The target is a Hedgehog/Intein (Hint) domain-containing protein from Alphaproteobacteria.

Target sequence: MINSKTAIELQGIAALGGSLEVDGSRYTALELQGIAALLWPNAYLKVHNSASKTAMEMQDIASIKPGQVVFA

Starting antibody Fv, with the heavy chain (HC) and light chain (LC) each numbered sequentially: VH: QVQLVQSGAEVKKPGSSVKVSCKASGYTFSDDSIHWVRQAPGQGLEWMGEIIPIFDLADYNQRFKGRVTITADESTSTAYMELSSLRSEDTAVYYCARVNIYTLTGFEIWGQGTLVTVSS VL: DIVMTQTPLSLSVTPGQPASISCRSSQSVLNPGGTNSLHWYLQKPGQSPQLLIYEASRRASGVPDRFSGSGSGTDFTLKISRVEAEDVGVYYCMQTFLRPLTFGQGTKLEIK

The predicted pose of the binder on its target:
């Protein structure tokens, strides 16, 4: 679980095809949407500590790349 | 009029390097990935690598590892591909192409190509 | 690496007749969201490649509706309902599912 990188650093990792497991309490919903938007087709974003997000926020994040976002 | 304009043809000797430029014209881009593709005479297309200028991140086809460097200058909307230790089989037309990093809908715009000839 | 295999490699067509080009990938390029990361290009003689079809079946802007794409997963087809003289060139499929990006070997279309 990554919790020491900035959202911009994670966006760059996603844009180059990386999959990520992140601490959701460390990032805003908008930041998580930005990361998800850059995922390559074979990659995923797993958001831990998802209780820090509302149901609407989780829906917004998941809709960016359907099937590529996991909440835990 | 949106286009990618590449530097002119080059003739090089084996063992030297070449640097090809690719300038965006008619727009400035921030959400683009710039890819480099080459085509040897009478052959198909081969992907060399990419750069994402807003992240200053490049990635390369492993077949070119150690010989290709891809860079960009966001202030001039220009990308560069440098190929070192040239061999005769590097004779090809080199294309740049762009795609939006969010959609990845294929290479929407291609440069005109730059012929690089490597001969002794 | 995902290997992209096109058939036929060469095609000679009477004007007004249909043409069909196959592209097969060595592994699935179907995204979790249901789209295919498979694209088609035409390279006319002396020109840069141009995008025809993206995501297997969507026509790029300005591409005539006589061009259509179909298929999913590993098997894809480009069809031209009625070939015209301006369709001459080499057709390539390409995948953007994973790096390195790879092209088919090309299909040369000629008018007879």
């Amino acid at each position: 679980m990554i919790n020491s990188k900035t959202a911009i650093e994670l966006q760059g990792i996603a844009a180059l095809g990386g999959s990520l497991e992140v601490d959701g309490s460390r990032y805003t919903a908008l930041e998580l949407q930005g990361i998800a938007a850059l995922l390559w087709p074979n990659a995923y974003l797993k958001v831990h500590n998802s209780a820090s997000k509302t149901a609407m926020e989780m829906q917004d994040i998941a809709s960016i790349k359907p099937g590529q976002v996991v909440f835990a | 009029q949106v286009q990618l304009v590449q530097s002119g043809a080059e003739v090089k000797k084996p063992g030297s390097s070449v640097k090809v430029s690719c300038k965006a014209s008619g727009y400035t881009f921030s959400d683009d990935s710039i890819h480099w593709v080459r085509q040897a005479p009478g052959q198909g297309l081969e992907w060399m690598g990419e750069i994402i200028p807003i992240f200053d991140l490049a990635d390369y086809n492993q077949r070119f590892k150690g010989r290709v460097t891809i860079t960009a200058d966001e202030s001039t909307s220009t990308a560069y591909m440098e190929l070192s230790s040239l061999r005769s089989e590097d004779t090809a037309v080199y294309y740049c192409a762009r795609v939006n990093i969010y959609t990845l809908t294929g290479f929407e715009i291609w440069g005109q190509g730059t012929l690089v000839t490597v001969s002794s | 690496d995902i290997v992209m295999t096109q058939t036929p490699l060469s095609l000679s067509v009477t004007p007004g007749q249909p043409a069909s080009i196959s592209c097969r990938s060595s592994q699935s390029v179907l995204n979790p969201g249901g789209t295919n990361s498979l694209h088609w290009y035409l390279q006319k003689p002396g020109q840069s490649p141009q995008l025809l079809i993206y995501e297997a079946s969507r026509r790029a802007s300005g591409v005539p509706d006589r061009f259509s794409g179909s298929g999913s997963g590993t098997d894809f087809t480009l069809k031209i309902s009625r070939v015209e003289a301006e369709d001459v060139g080499v057709y390539y499929c390409m995948q953007t599912f994973l790096r390195p990006l790879t092209f088919g070997q090309g299909t040369k279309l000629e008018i007879k």

The structures here are predictions, and every binding outcome is inferred from them rather than measured.

The first variant, HC I52Y/LC R99K, is predicted to bind more tightly than the starting design. HC Ile52 rests against target Ala15 and Leu16, whereas tyrosine gives up Leu16 and adds a hydrogen bond to the Ala15 backbone. LC Lys99 keeps arginine's contact with target Trp40 and its bond to the Ala15 backbone, but drops the bond to Leu16. HC Leu104 also loses its packing against target Trp40. Either mutation could account for the net gain, and both carry forward in the best design so far.

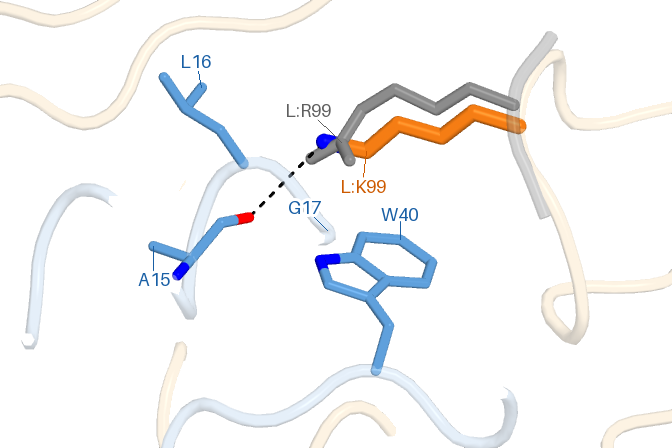
LC R99K near target Ala15, Leu16 and Trp40, with the old side chain in gray, the new one in orange and target residues in blue. In every panel, a dashed line is a polar contact in that particular model; the description keeps to bonds found in a majority of the models.

With HC I101F/LC K99R, computed binding goes down. HC Ile101 normally lies against target Leu38, and LC Lys99 reaches target Ala15 and Trp40. The variant has no reliable docked structure, so its contacts are unknown. Phenylalanine may fit poorly beside target Leu38, or the return to arginine may undo part of the earlier gain.

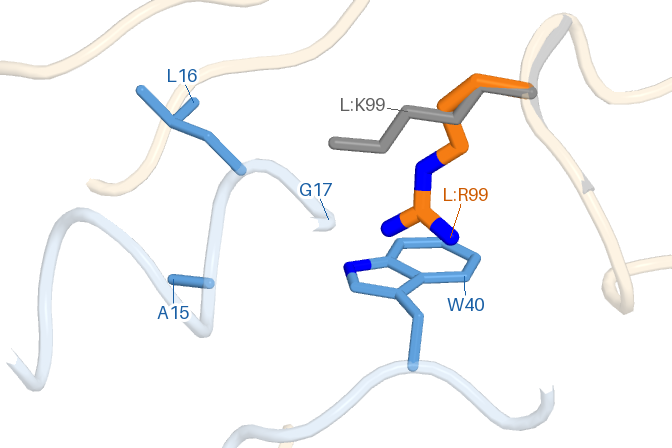
LC K99R overlaid on the earlier design's pose, beside target Ala15, Leu16 and Trp40.

HC A58S/LC K99Y is predicted to impair binding severely. HC Ala58 only grazes target Leu16, so suspicion falls more on replacing LC Lys99. A rigid, neutral ring may be unable to reach the target backbone as a flexible lysine does, though the modelled complex is too uncertain to confirm it.

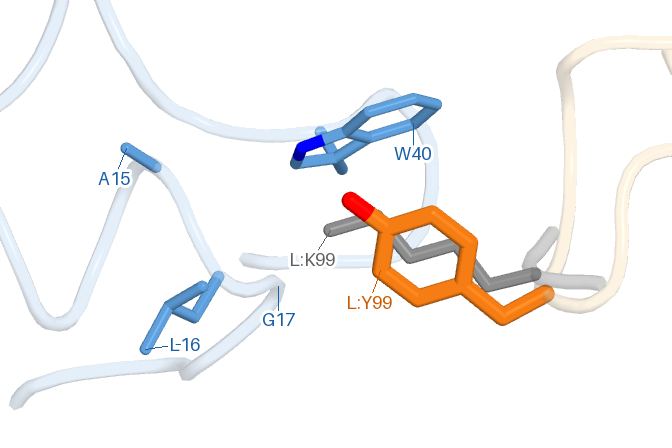
LC K99Y placed on the earlier pose, with target Ala15, Leu16 and Trp40.

Predicted binding is much weaker for HC Y102S/LC T96D. Serine lacks the ring that HC Tyr102 lays against target Leu38, and aspartate puts a charge where LC Thr96 brushes target Trp40 and Pro41. Lost packing and a carboxylate shielded from water are both plausible costs, but there is no dependable structure to show either.

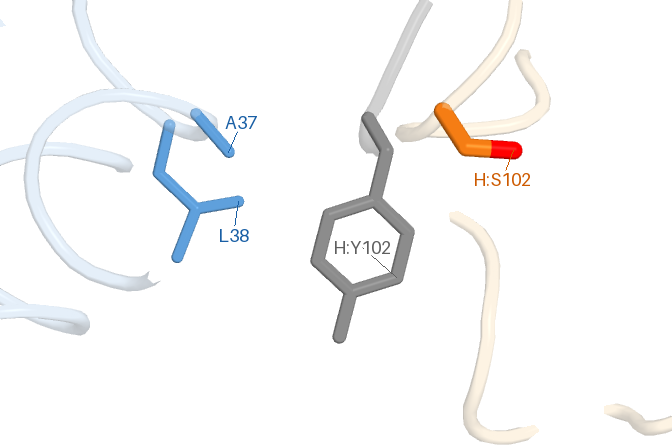
HC Y102S superimposed on the earlier pose, next to target Ala37 and Leu38.

HC L104M/LC K99L sends computed binding sharply down. HC Leu104 makes only glancing contact with target Leu39 and Lys65 in the best design so far, while LC Lys99 donates a hydrogen bond to the target Ala15 backbone. A leucine side chain cannot make that bond. This may explain the drop, although the variant's placement is unresolved and methionine could contribute.

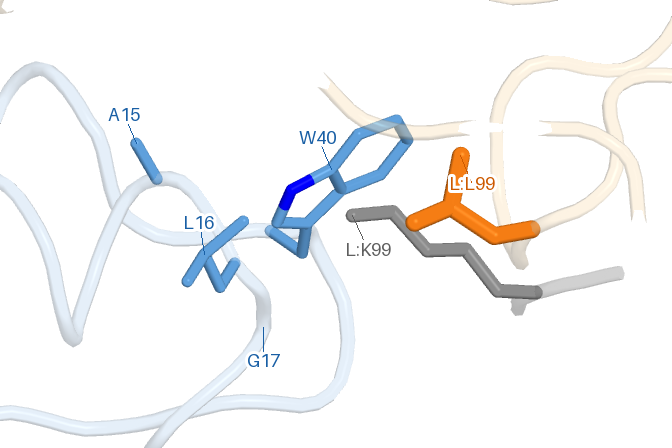
LC K99L with target Ala15, Leu16, Gly17 and Trp40.

The LC S37R/F97A variant is predicted to bind far more weakly. LC Phe97 covers target Pro41 and Asn42, and alanine removes most of that packing surface. Arginine also adds bulk and charge where LC Ser37 just reaches target Pro41. Both could disturb the fit against this loop, but no clear binding arrangement emerges.

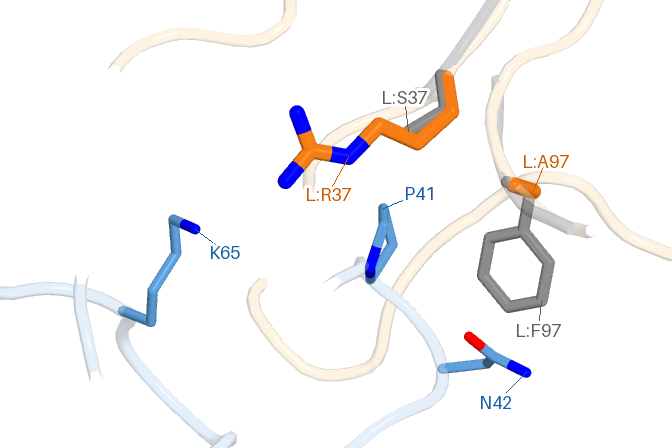
LC S37R/F97A laid onto the earlier pose, near target Pro41, Asn42 and Lys65.

For HC F55R/LC F97L, computed binding falls steeply. HC Phe55 lies across target Gln11, Gly12, Ala15 and Leu38, a helical surface where small residues leave room for a flat ring. Arginine probably suits that patch poorly, and leucine offers target Pro41 and Asn42 less surface than LC Phe97 does. This reasoning rests on the old contacts, as the new ones cannot be assigned.

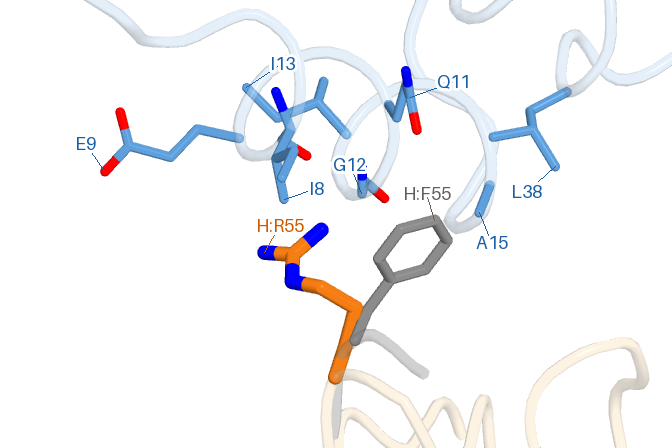
HC F55R overlaid on the earlier pose, among target Ile8, Gln11, Gly12, Ala15 and Leu38.

Combining LC N31R/L101Q is predicted to impair binding greatly. LC Asn31 sits against target Pro41, and LC Leu101 against target Trp40. The variant does not dock convincingly. A long, charged arginine may crowd the proline, and glutamine may be too polar a partner for the tryptophan ring.

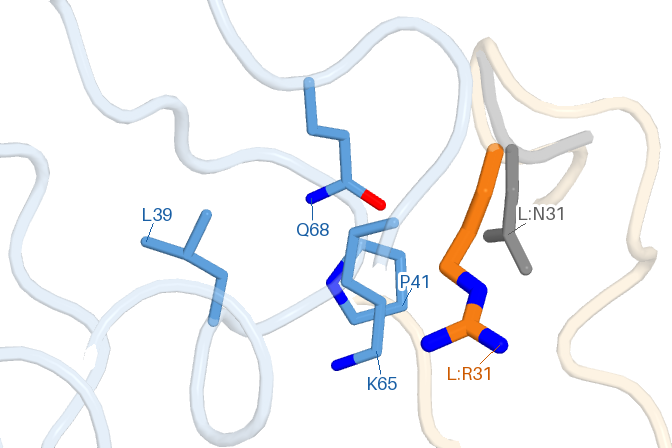
LC N31R on the earlier pose, with target Leu39, Pro41, Lys65 and Gln68.

Predicted binding is weaker with LC P32Y/L101M. Tyrosine meets target Gly67 and Gln68 as proline did, and methionine retains leucine's contact with target Trp40, so the contacts do not explain the result. One possibility is that proline's rigidity helps hold the antibody loop in shape.

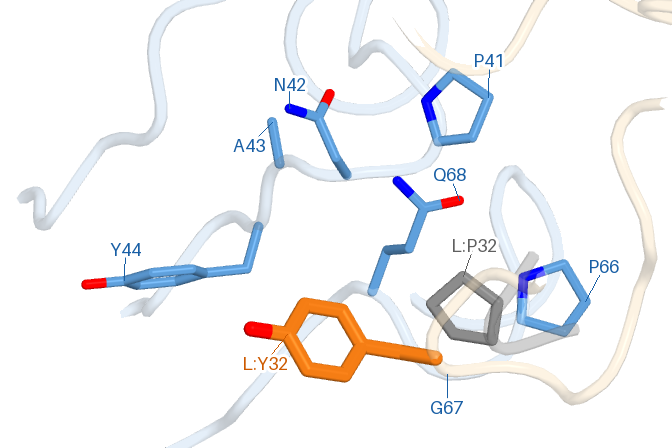
LC P32Y beside target Pro41, Asn42, Pro66, Gly67 and Gln68.

HC A58P/LC K99R lowers computed binding. Proline could distort the HC loop where Ala58 skims target Leu16, while arginine changes the group facing target Ala15 and Trp40. Neither can be placed with confidence. Both variants that restore LC Arg99 fare worse, which hints at a preference for lysine in this background, although each carries another mutation.

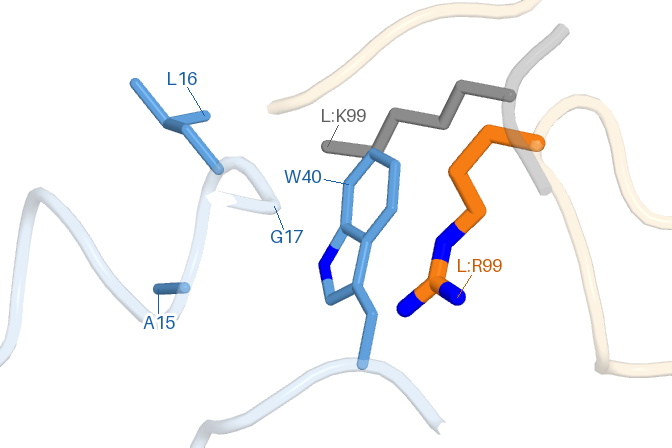
LC K99R near target Ala15, Leu16, Gly17 and Trp40.

With HC Y52I/LC T96L, predicted binding is much stronger. LC Leu96 packs against target Trp40, which threonine only brushed, and HC Ile52 trades tyrosine's hydrogen bond for renewed contact with target Leu16. Elsewhere, HC Leu104 regains target Trp40, HC Tyr102 gains a backbone hydrogen bond to target Lys65, and LC Lys99 shifts its bond from the backbone of target Ala15 to that of Leu16.

Fuller nonpolar enclosure of the tryptophan is a reasonable explanation, though the two mutations are not tested separately. This becomes the best design so far, differing from the start by LC T96L/R99K.

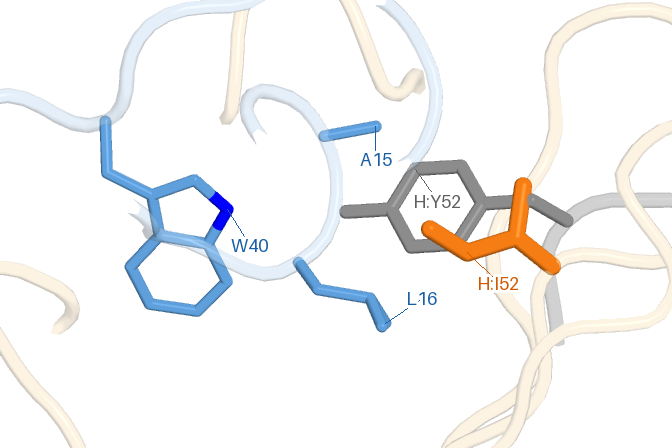
HC Y52I with target Ala15, Leu16 and Trp40.

On that background, HC L104D/LC F97M is predicted to bind far more weakly. Aspartate brings a negative charge to where HC Leu104 meets target Trp40, and methionine replaces the ring lying over target Pro41 and Asn42. Both may erode packing along this loop, but the resulting geometry is uncertain.

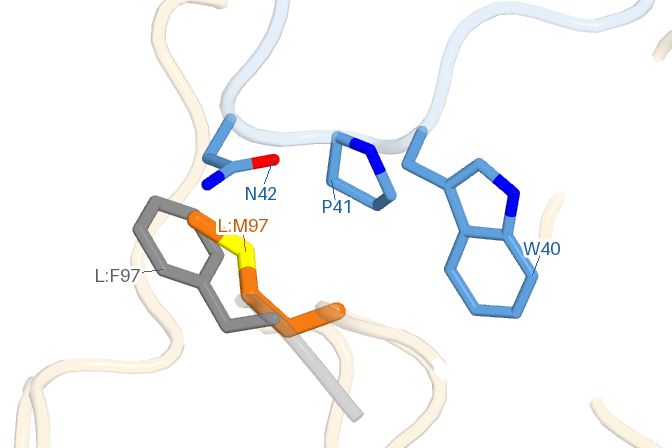
LC F97M beside target Trp40, Pro41 and Asn42.

Computed binding drops heavily for HC F55D/L104I. HC Phe55 now spans target Ile8, Gln11, Gly12, Ala15 and Leu38, a largely nonpolar patch that a short, charged aspartate is unlikely to cover. Isoleucine's different branching might also alter the contact with target Trp40. The prediction gives no trustworthy arrangement to check this against.

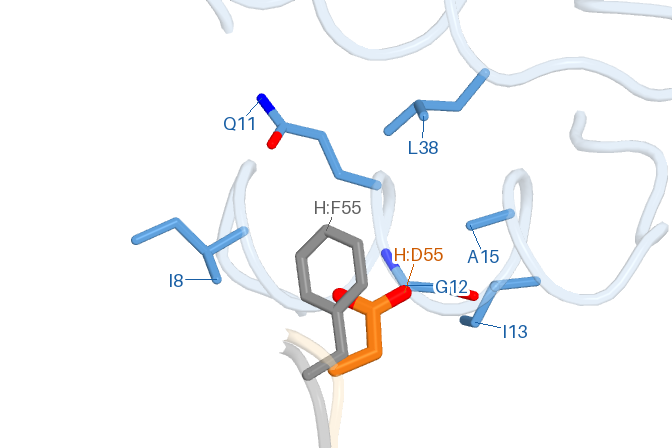
HC F55D superimposed on the earlier pose, facing target Ile8, Gln11, Gly12, Ala15 and Leu38.

HC E50D/F55L is predicted to impair binding. Leucine only skims target Ala15 and Leu38, and HC Asp50 loses glutamate's faint contact with target Leu16 and Trp40. HC Asp59 picks up target Leu16, but HC Ile52 comes away from target Ala15 and Leu16, and LC Lys99 loses its bond to the target backbone. Hydrophobicity alone may therefore be insufficient at HC position 55.

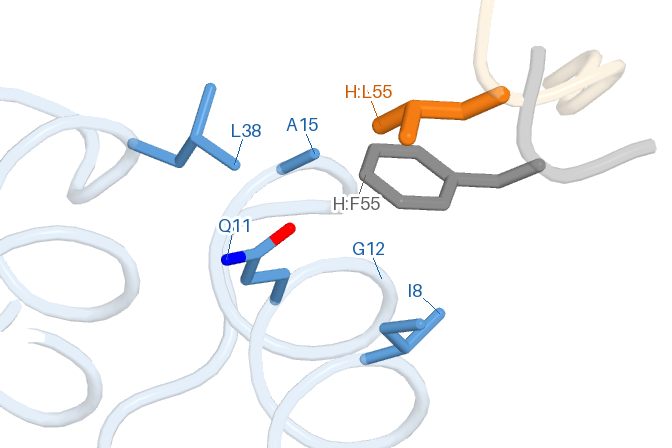
HC F55L among target Ile8, Gln11, Gly12, Ala15 and Leu38.

With HC L104R/LC N31S, computed binding goes up. HC Arg104 retains leucine's packing against target Trp40 and adds hydrogen bonds to the backbone of target Ala15, Leu38 and Leu39. LC Ser31 keeps asparagine's contact with target Pro41. Arginine pairs a nonpolar stem with a tip well suited to backbone carbonyls, which plausibly outweighs repulsion from nearby target Lys65. Both mutations join the best design so far.

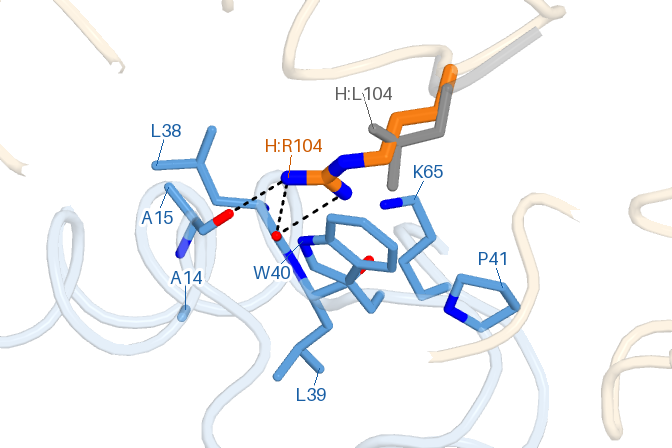
HC L104R with target Ala15, Leu38, Leu39, Trp40 and Lys65.

The HC Y102T/R104L variant is predicted to bind more weakly. Leucine still touches target Trp40 but forfeits arginine's hydrogen bonds. Threonine preserves the contact with target Ala37 and the backbone bond to target Lys65, yet no longer reaches Leu38. The result fits a useful role for HC Arg104, although the missing tyrosine ring may matter too.

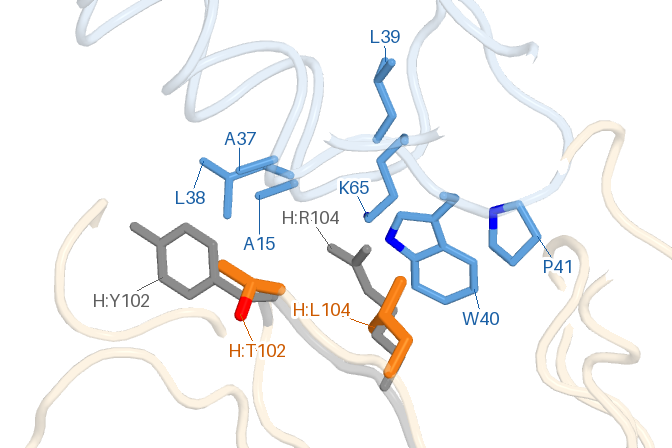
HC Y102T/R104L near target Ala15, Ala37, Leu38, Trp40 and Lys65.

Predicted binding is far weaker for HC F55Y/D59F. Tyrosine keeps all of phenylalanine's packing partners and even adds a hydrogen bond to target Gln11, while HC position 59 remains in marginal contact with target Leu16. These contacts do not account for the loss. Burying a hydroxyl or exposing a new hydrophobic ring could be costly, but both ideas are speculative.

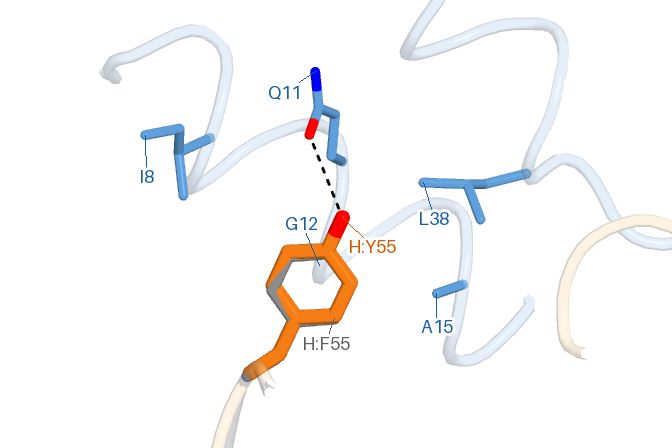
HC F55Y facing target Ile8, Gln11, Gly12, Ala15 and Leu38.

LC S37Y/L98T leaves computed binding essentially unchanged. Tyrosine makes fuller contact with target Pro41 than serine does, and threonine exchanges leucine's packing against target Asn42 for a hydrogen bond. The effects may cancel or may each be small, and neither mutation is kept.

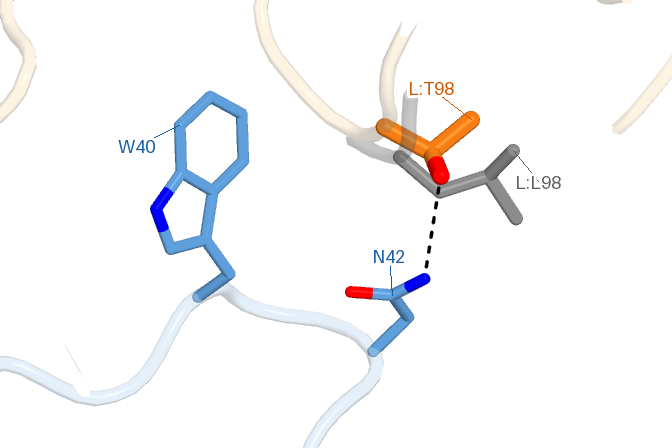
LC L98T beside target Trp40 and Asn42.

The best design overall carries HC L104R and LC N31S/T96L/R99K, and it is predicted to bind far more tightly than the start.

Its sequence: VH: QVQLVQSGAEVKKPGSSVKVSCKASGYTFSDDSIHWVRQAPGQGLEWMGEIIPIFDLADYNQRFKGRVTITADESTSTAYMELSSLRSEDTAVYYCARVNIYTRTGFEIWGQGTLVTVSS VL: DIVMTQTPLSLSVTPGQPASISCRSSQSVLSPGGTNSLHWYLQKPGQSPQLLIYEASRRASGVPDRFSGSGSGTDFTLKISRVEAEDVGVYYCMQLFLKPLTFGQGTKLEIK

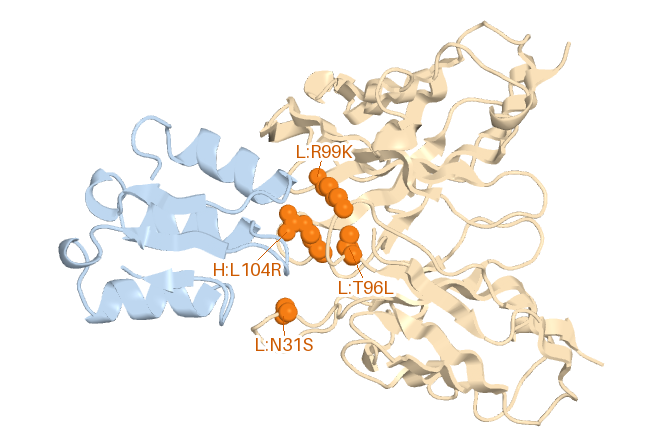
The whole final complex, with the target in pale blue, the binder in pale orange and the side chains that differ from the start as orange spheres.

Against this target, the predictions favor well-fitted nonpolar side chains over the helices. HC Phe55 covers the patch around target Gly12 and Ala15, HC Ile52 and Leu57 meet target Leu16, and HC Ile101 and Tyr102 meet target Leu38. Along the target loops, they favor LC Leu96 and Leu101 around Trp40, and the aromatic LC Phe97 over Pro41 and Asn42. A compact LC Ser31 also touches target Pro41, while LC Pro32 and Gly33 hold the target stretch from Pro66 to Gln68 through packing and a backbone hydrogen bond.

The favored polar contacts come mainly from long, positive side chains: HC Arg104 and LC Lys99 both lie against target Trp40 while donating hydrogen bonds to the target backbone.

The predictions argue against replacing HC Phe55 or LC Phe97, shrinking HC Tyr102, putting tyrosine or leucine at LC position 99, or introducing aspartate near target Trp40. An extra hydrogen bond alone does not ensure stronger predicted binding. Because every variant changes two residues, these preferences are inferences, best supported where several variants agree, as at HC Phe55 and LC Phe97.